Fitting a minibinder to a DUF4286 protein

A binder for this site on a DUF4286 domain-containing protein from Bacteroidota faces a mixed surface of strands, helices and loops. Nonpolar side chains lie close to charged groups and exposed backbone, and covering the former risks stripping water from the latter without supplying new partners.

The target sequence is: MIIYNVTTKVTNNINEEWLRWMKQEHIPKIMATGLFHDFRICRLLEQDDQDGPTYSIQYFTDTLENYQTYLSEHAPALRQSSYLLFGSQFVSFRTVMQVV

The starting minibinder, 91 residues long, is: DSKLLKELKDFLKKLRKLVKEADISKSNKTFLLMAISKALSEDWDKYAEELKDEIDFDALWQVVKNAPDPEKSREILRGLGFLMNMAGLGQ

All structures and binding outcomes here are computational estimates, and none has been measured. Each variant is made from, and compared with, the working design, meaning the best so far.

At the start, binder helix 2 lays F31, M34, A35 and K38 against target F93, while binder S25 and N28 hydrogen-bond to target D48. From helix 5, L77 and L80 rest on target V91, and N85 and M86 meet target Y83.

The first variant carries N85D in helix 5, and predicted affinity falls steeply. Binder N85 lies against target Y83 and F90 and hydrogen-bonds to the backbone of G87 and F90. With aspartate, no reliable complex emerges. The shapes are similar, so the likely cause is exchanging a hydrogen-bond donor for a charge that is costly to bury.

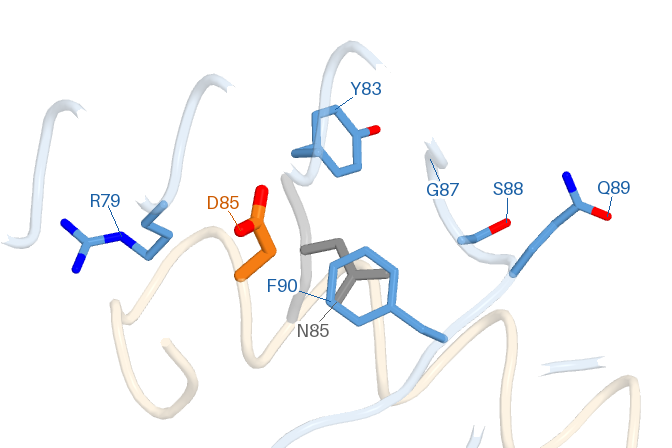
N85D is shown near target Y83, G87 and F90, with the old side chain gray, the new one orange and target residues blue. These views use one predicted model apiece and draw its polar contacts as dashes; the discussion ignores those that don't recur across predictions.

For R74E, also in helix 5, the predicted effect is strongly negative. Either side chain only grazes target D51, and a new hydrogen bond from binder N28 to target K9 does not compensate. Charges act at a distance, so glutamate may repel an acidic loop that arginine attracts.

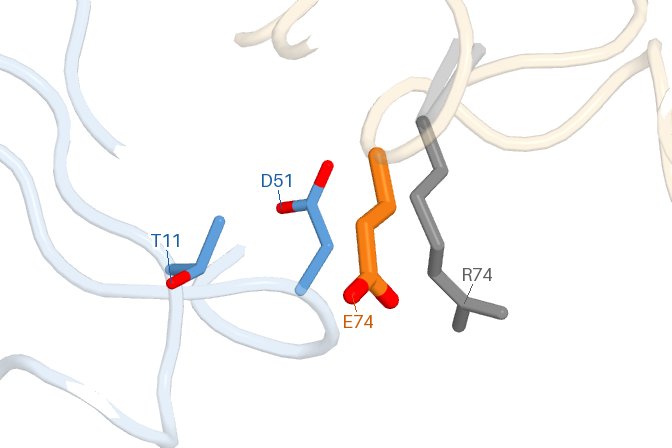
R74E is shown with target T11 and D51.

With L32Y in helix 2, predicted affinity rises. Leucine has no lasting target contact, whereas tyrosine brushes target K9. Elsewhere, binder N28 gains a hydrogen bond to target K9, binder F31 reaches target T8, and the backbone of binder R74 bonds to target D51. The benefit may therefore come from how the whole interface settles. This becomes the working design.

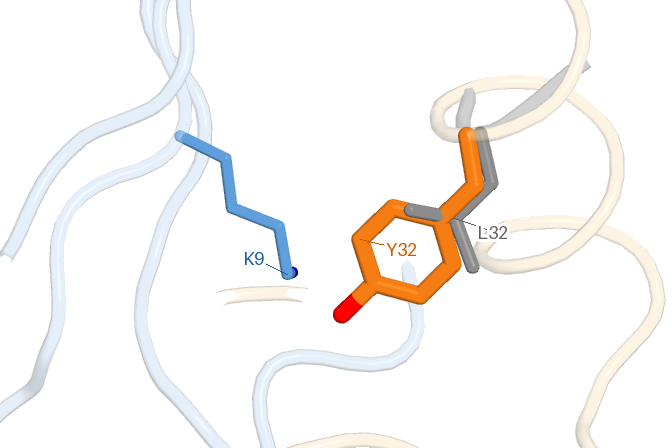
L32Y is shown beside target K9.

Combining N28F, F31Y, Y47E and L89V makes predicted affinity fall sharply, and the binder cannot be placed with confidence. In the working design, N28 bonds to target K9 and D48, and F31 nestles among strand residues including target T7, V91 and F93; the other two positions are marginal. Losing the amide or burying a hydroxyl could be responsible, but neither is tested alone.

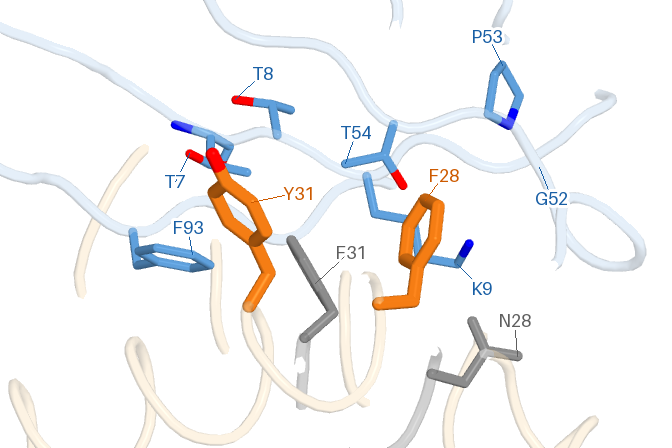
F31Y and N28F are overlaid on the earlier design's pose, near target T7, K9, T54 and F93.

The predicted effect of L4I, L18D, K38Q and E42I together is strongly negative. Binder Q38 keeps lysine's contact with target F93 and adds a hydrogen bond to the R94 backbone. The other positions have no stable target contact in either design, E42 having already lost its initial salt bridge to target R94. The contacts do not explain the loss; aspartate at 18 might destabilize helix 1.

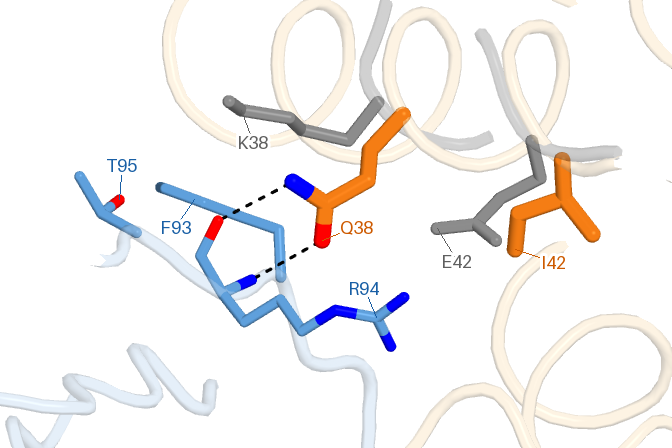
K38Q and E42I are shown with target F93, R94 and T95.

When L77W, G81R, F82D and L89R are introduced, predicted affinity falls a long way, with no dependable binding mode. Binder L77 had rested on target K9 and V91, while G81 lay just off target G87, S88, F90 and V91. Large side chains at both places may crowd helix 5 away, though three new charges could also contribute.

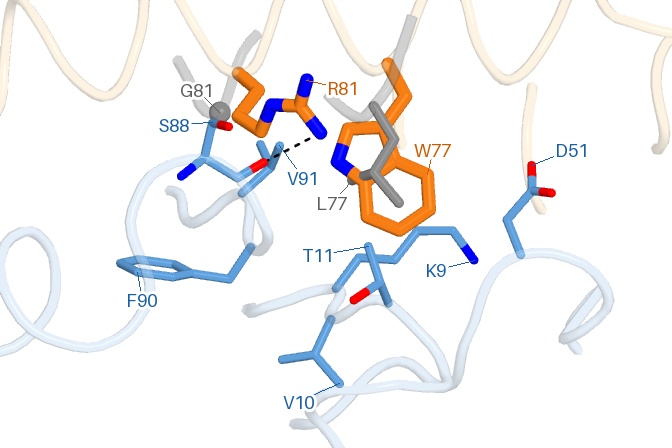
L77W and G81R are shown near target K9, T11, S88 and V91.

S25K, Y32E, N85S and L89W give a large negative predicted effect. No trustworthy complex is available to inspect. The replacements remove binder S25, which bonds to target D48, and binder N85, which bonds to the target backbone, so two separate anchors may be weakened at once.

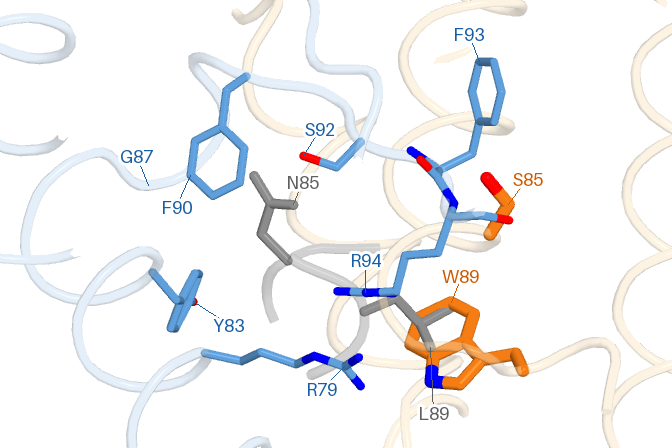
N85S and L89W are overlaid on the earlier design's pose, near target Y83, F90, S92 and R94.

With L8I, A35V, K38Q and L89Q, predicted affinity rises. In helix 2, V35 sits against target V91 and F93, which alanine scarcely reached, and Q38 again bonds to the backbone of target R94. Binder Q89, in the terminal loop, adds hydrogen bonds to R94 where leucine only skimmed target S92. Binder I8 stays off the interface, and Q91 loses its bond to target S92. Fuller nonpolar packing and added polar pairing are both plausible causes. All four replacements enter the working design.

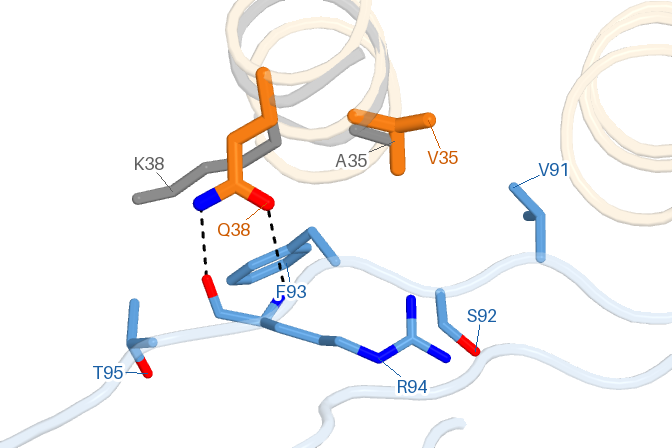
K38Q and A35V are shown against target V91, F93 and R94.

F82G, in helix 5, leaves predicted affinity essentially unchanged. Both residues make only glancing contact with target S88, suggesting that the ring contributes little to the interface. Binder Y32 gains a hydrogen bond to target D51, but the replacement is not kept.

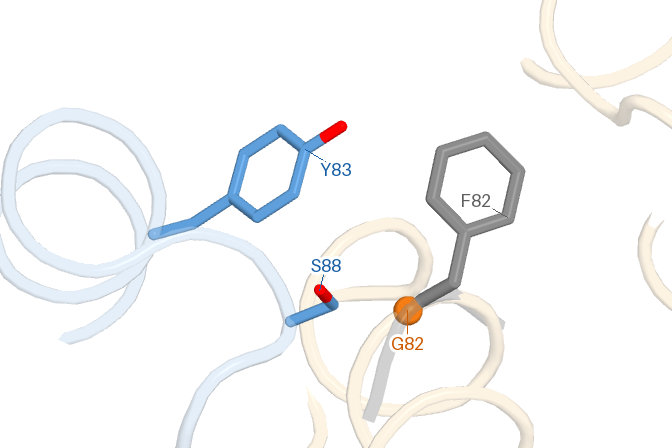
F82G is shown with target Y83 and S88.

Predicted affinity falls heavily with N28Y, V35Y, S73E and L77Q, and the binder has no convincing placement. Binder S73 had hydrogen-bonded to target D51, so glutamate there may set acid against acid. The tyrosines may be too bulky near target D48 and F93, and glutamine replaces a leucine that lay on target K9 and T11.

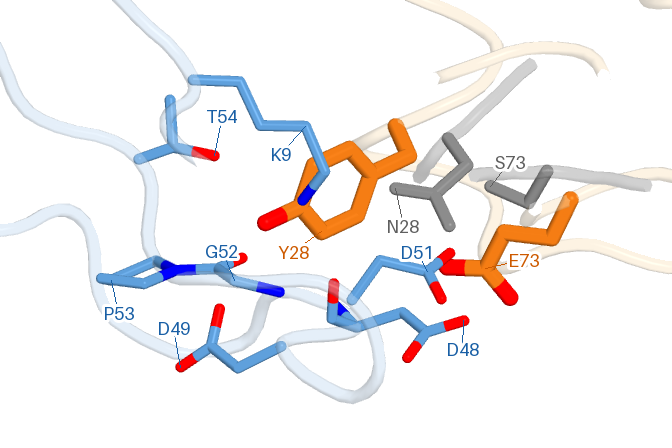
N28Y and S73E are overlaid on the earlier design's pose, near target K9, D48 and D51.

For D23K, E42V and F82L, the predicted effect is positive. Binder loop positions 23 and 42 make no persistent target contact before or after, and L82 merely brushes target S88, as phenylalanine did. Binder Q91, however, gains packing with target F90 and recovers its bond to S92. The benefit seems indirect and cannot be assigned to one replacement. All three are carried forward.

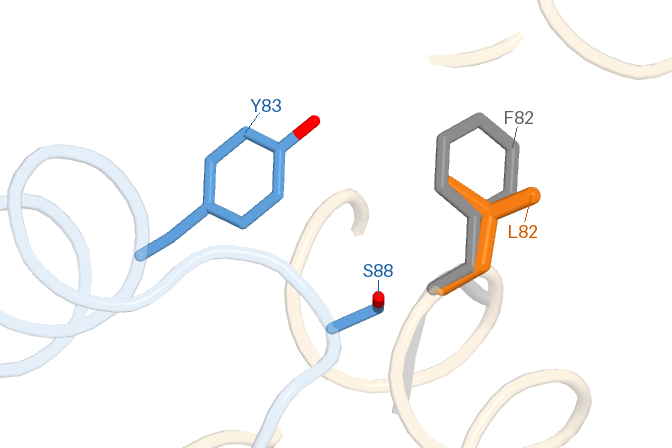
F82L is shown with target Y83 and S88.

The variant with V35A, R78K, L80A and G81S shows a large fall in predicted affinity. Alanine at 35 gives up close packing with target V91 and F93, while position 78 remains peripheral. Binder A80 and S81 now meet target V91, and S81 bonds to the target S88 backbone, yet contacts from binder S27 to target Q47 and binder R74 to target D51 disappear. Local gains may come at the expense of the wider fit.

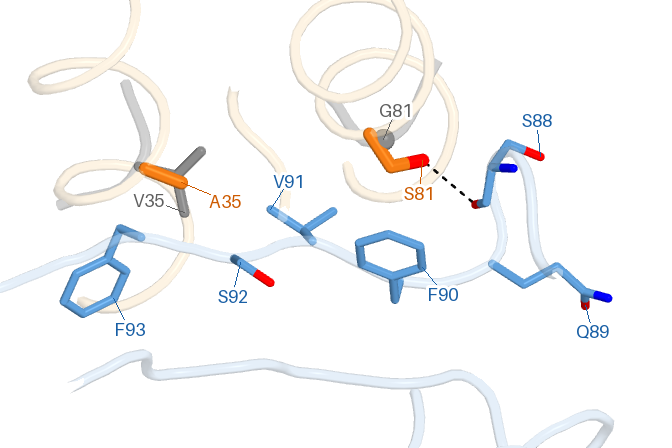
G81S and V35A are shown near target S88, V91 and F93.

L77Y, N85S and Q91R together have a strongly negative predicted effect. Binder Y77 makes new hydrogen bonds to the backbone of target K9, Q89 and F90. However, binder S85 keeps only the contact with target Y83, and R91 loses glutamine's bonds to target T8, H26 and S92 and its packing with M22 and F90. Bonds to target D51 also vanish. These losses apparently outweigh whatever tyrosine adds.

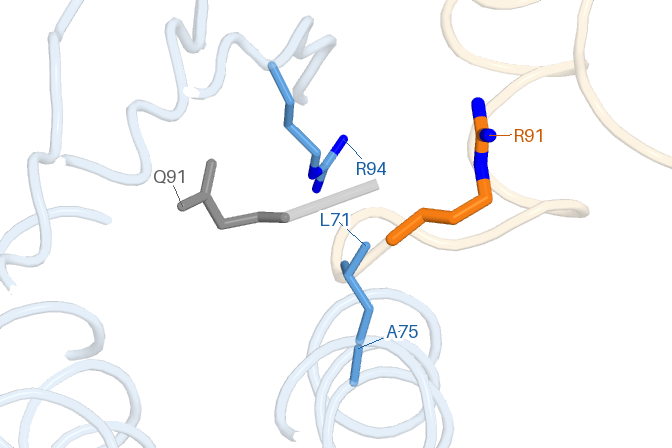
Q91R is shown near target L71, A75 and R94, with the old binder laid onto the new pose.

With N85Q alone, predicted affinity falls. Glutamine keeps the amide but adds a methylene group, and it bonds to the backbone of target S88 instead of G87 and F90. Binder M86 also loses contact with target Y83. Taken with N85D, this suggests that the position needs both a neutral amide and asparagine's reach.

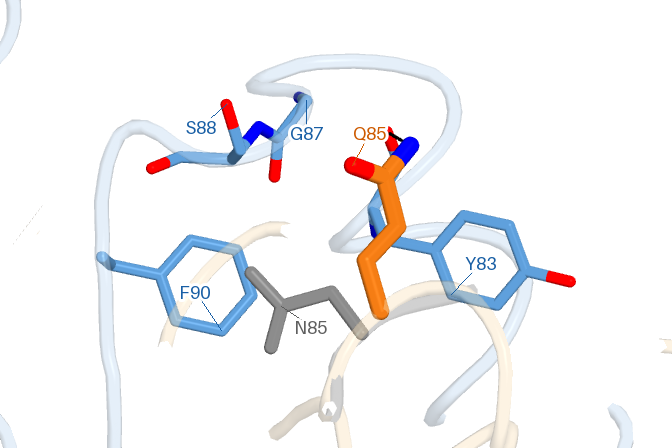
N85Q is shown among target Y83, G87, S88 and F90.

The predicted effect of N28L, Y32Q and G88N is negative. Binder L28 still touches target D48 but cannot form asparagine's hydrogen bonds to K9 and D48, and binder Q32 loses the light contact with K9. In the terminal loop, N88 adds bonds to target P76 and R79. Placing a nonpolar residue between charges may cost more than these return.

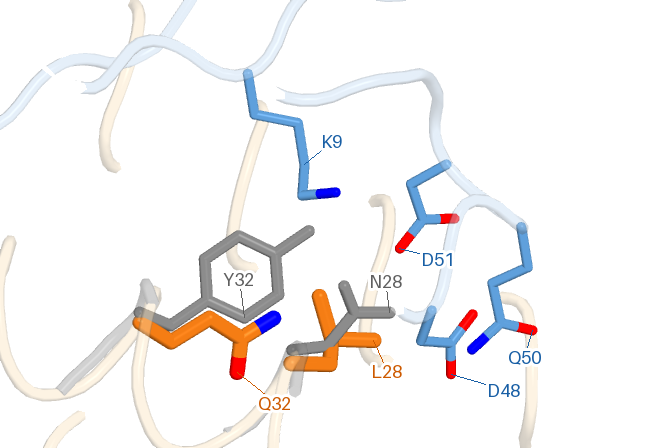
N28L and Y32Q are shown with target K9, D48, Q50 and D51.

On making F31Q, Q38R and G90A, predicted affinity falls greatly. Binder Q31 bonds to target Q47 and T54 but forfeits the ring's broad contact with the sheet. Binder R38 keeps the bond to target R94 while leaving F93, and binder A90 trades glycine's backbone bond to R94 for contact with target S92. Neighbouring binder Q91 loses several partners. The missing ring is a likely contributor, though it is not isolated.

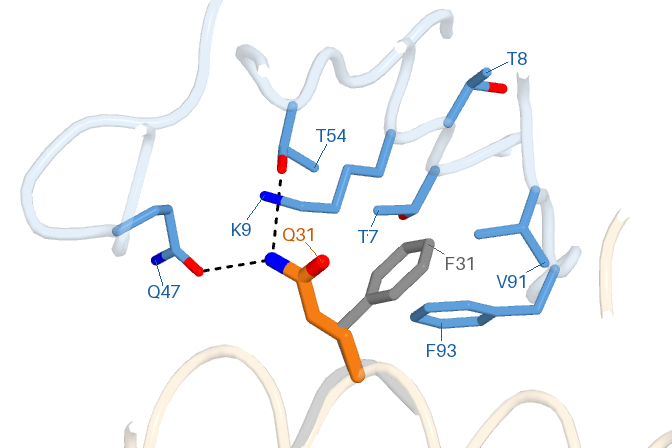
F31Q is shown among target T7, K9, Q47, T54, V91 and F93.

The best design overall carries L8I, D23K, L32Y, A35V, K38Q, E42V, F82L and L89Q. Its predicted affinity is far above that of the start, and its interface is modelled with confidence.

Its sequence is: DSKLLKEIKDFLKKLRKLVKEAKISKSNKTFYLMVISQALSVDWDKYAEELKDEIDFDALWQVVKNAPDPEKSREILRGLGLLMNMAGQGQ

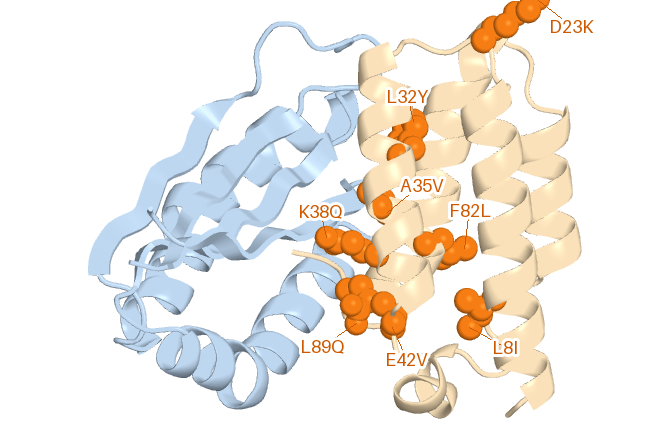
The whole final complex is shown with the target pale blue, the binder pale orange and side chains that differ from the start as orange spheres.

The predictions favor a binder that covers target V91 and F93 with nonpolar side chains: an aromatic ring at binder position 31, methionine at 34 and a compact valine at 35. Around this patch they favor neutral hydrogen-bonding groups. The clearest case is binder N85, against the backbone of target G87 and F90. Grouped replacements give less direct support to binder S25 and N28 at target D48, binder S73 at target D51, binder Q38 and Q89 at target R94, and binder Q91 at target T8 and S92. At the binder's rim, tyrosine is preferred over leucine at 32 and arginine over glutamate at 74, while 82 tolerates change. The predictions argue against acids near target D51, a charged or longer replacement for binder N85 and, more tentatively, added bulk at binder positions 28, 77 and 81.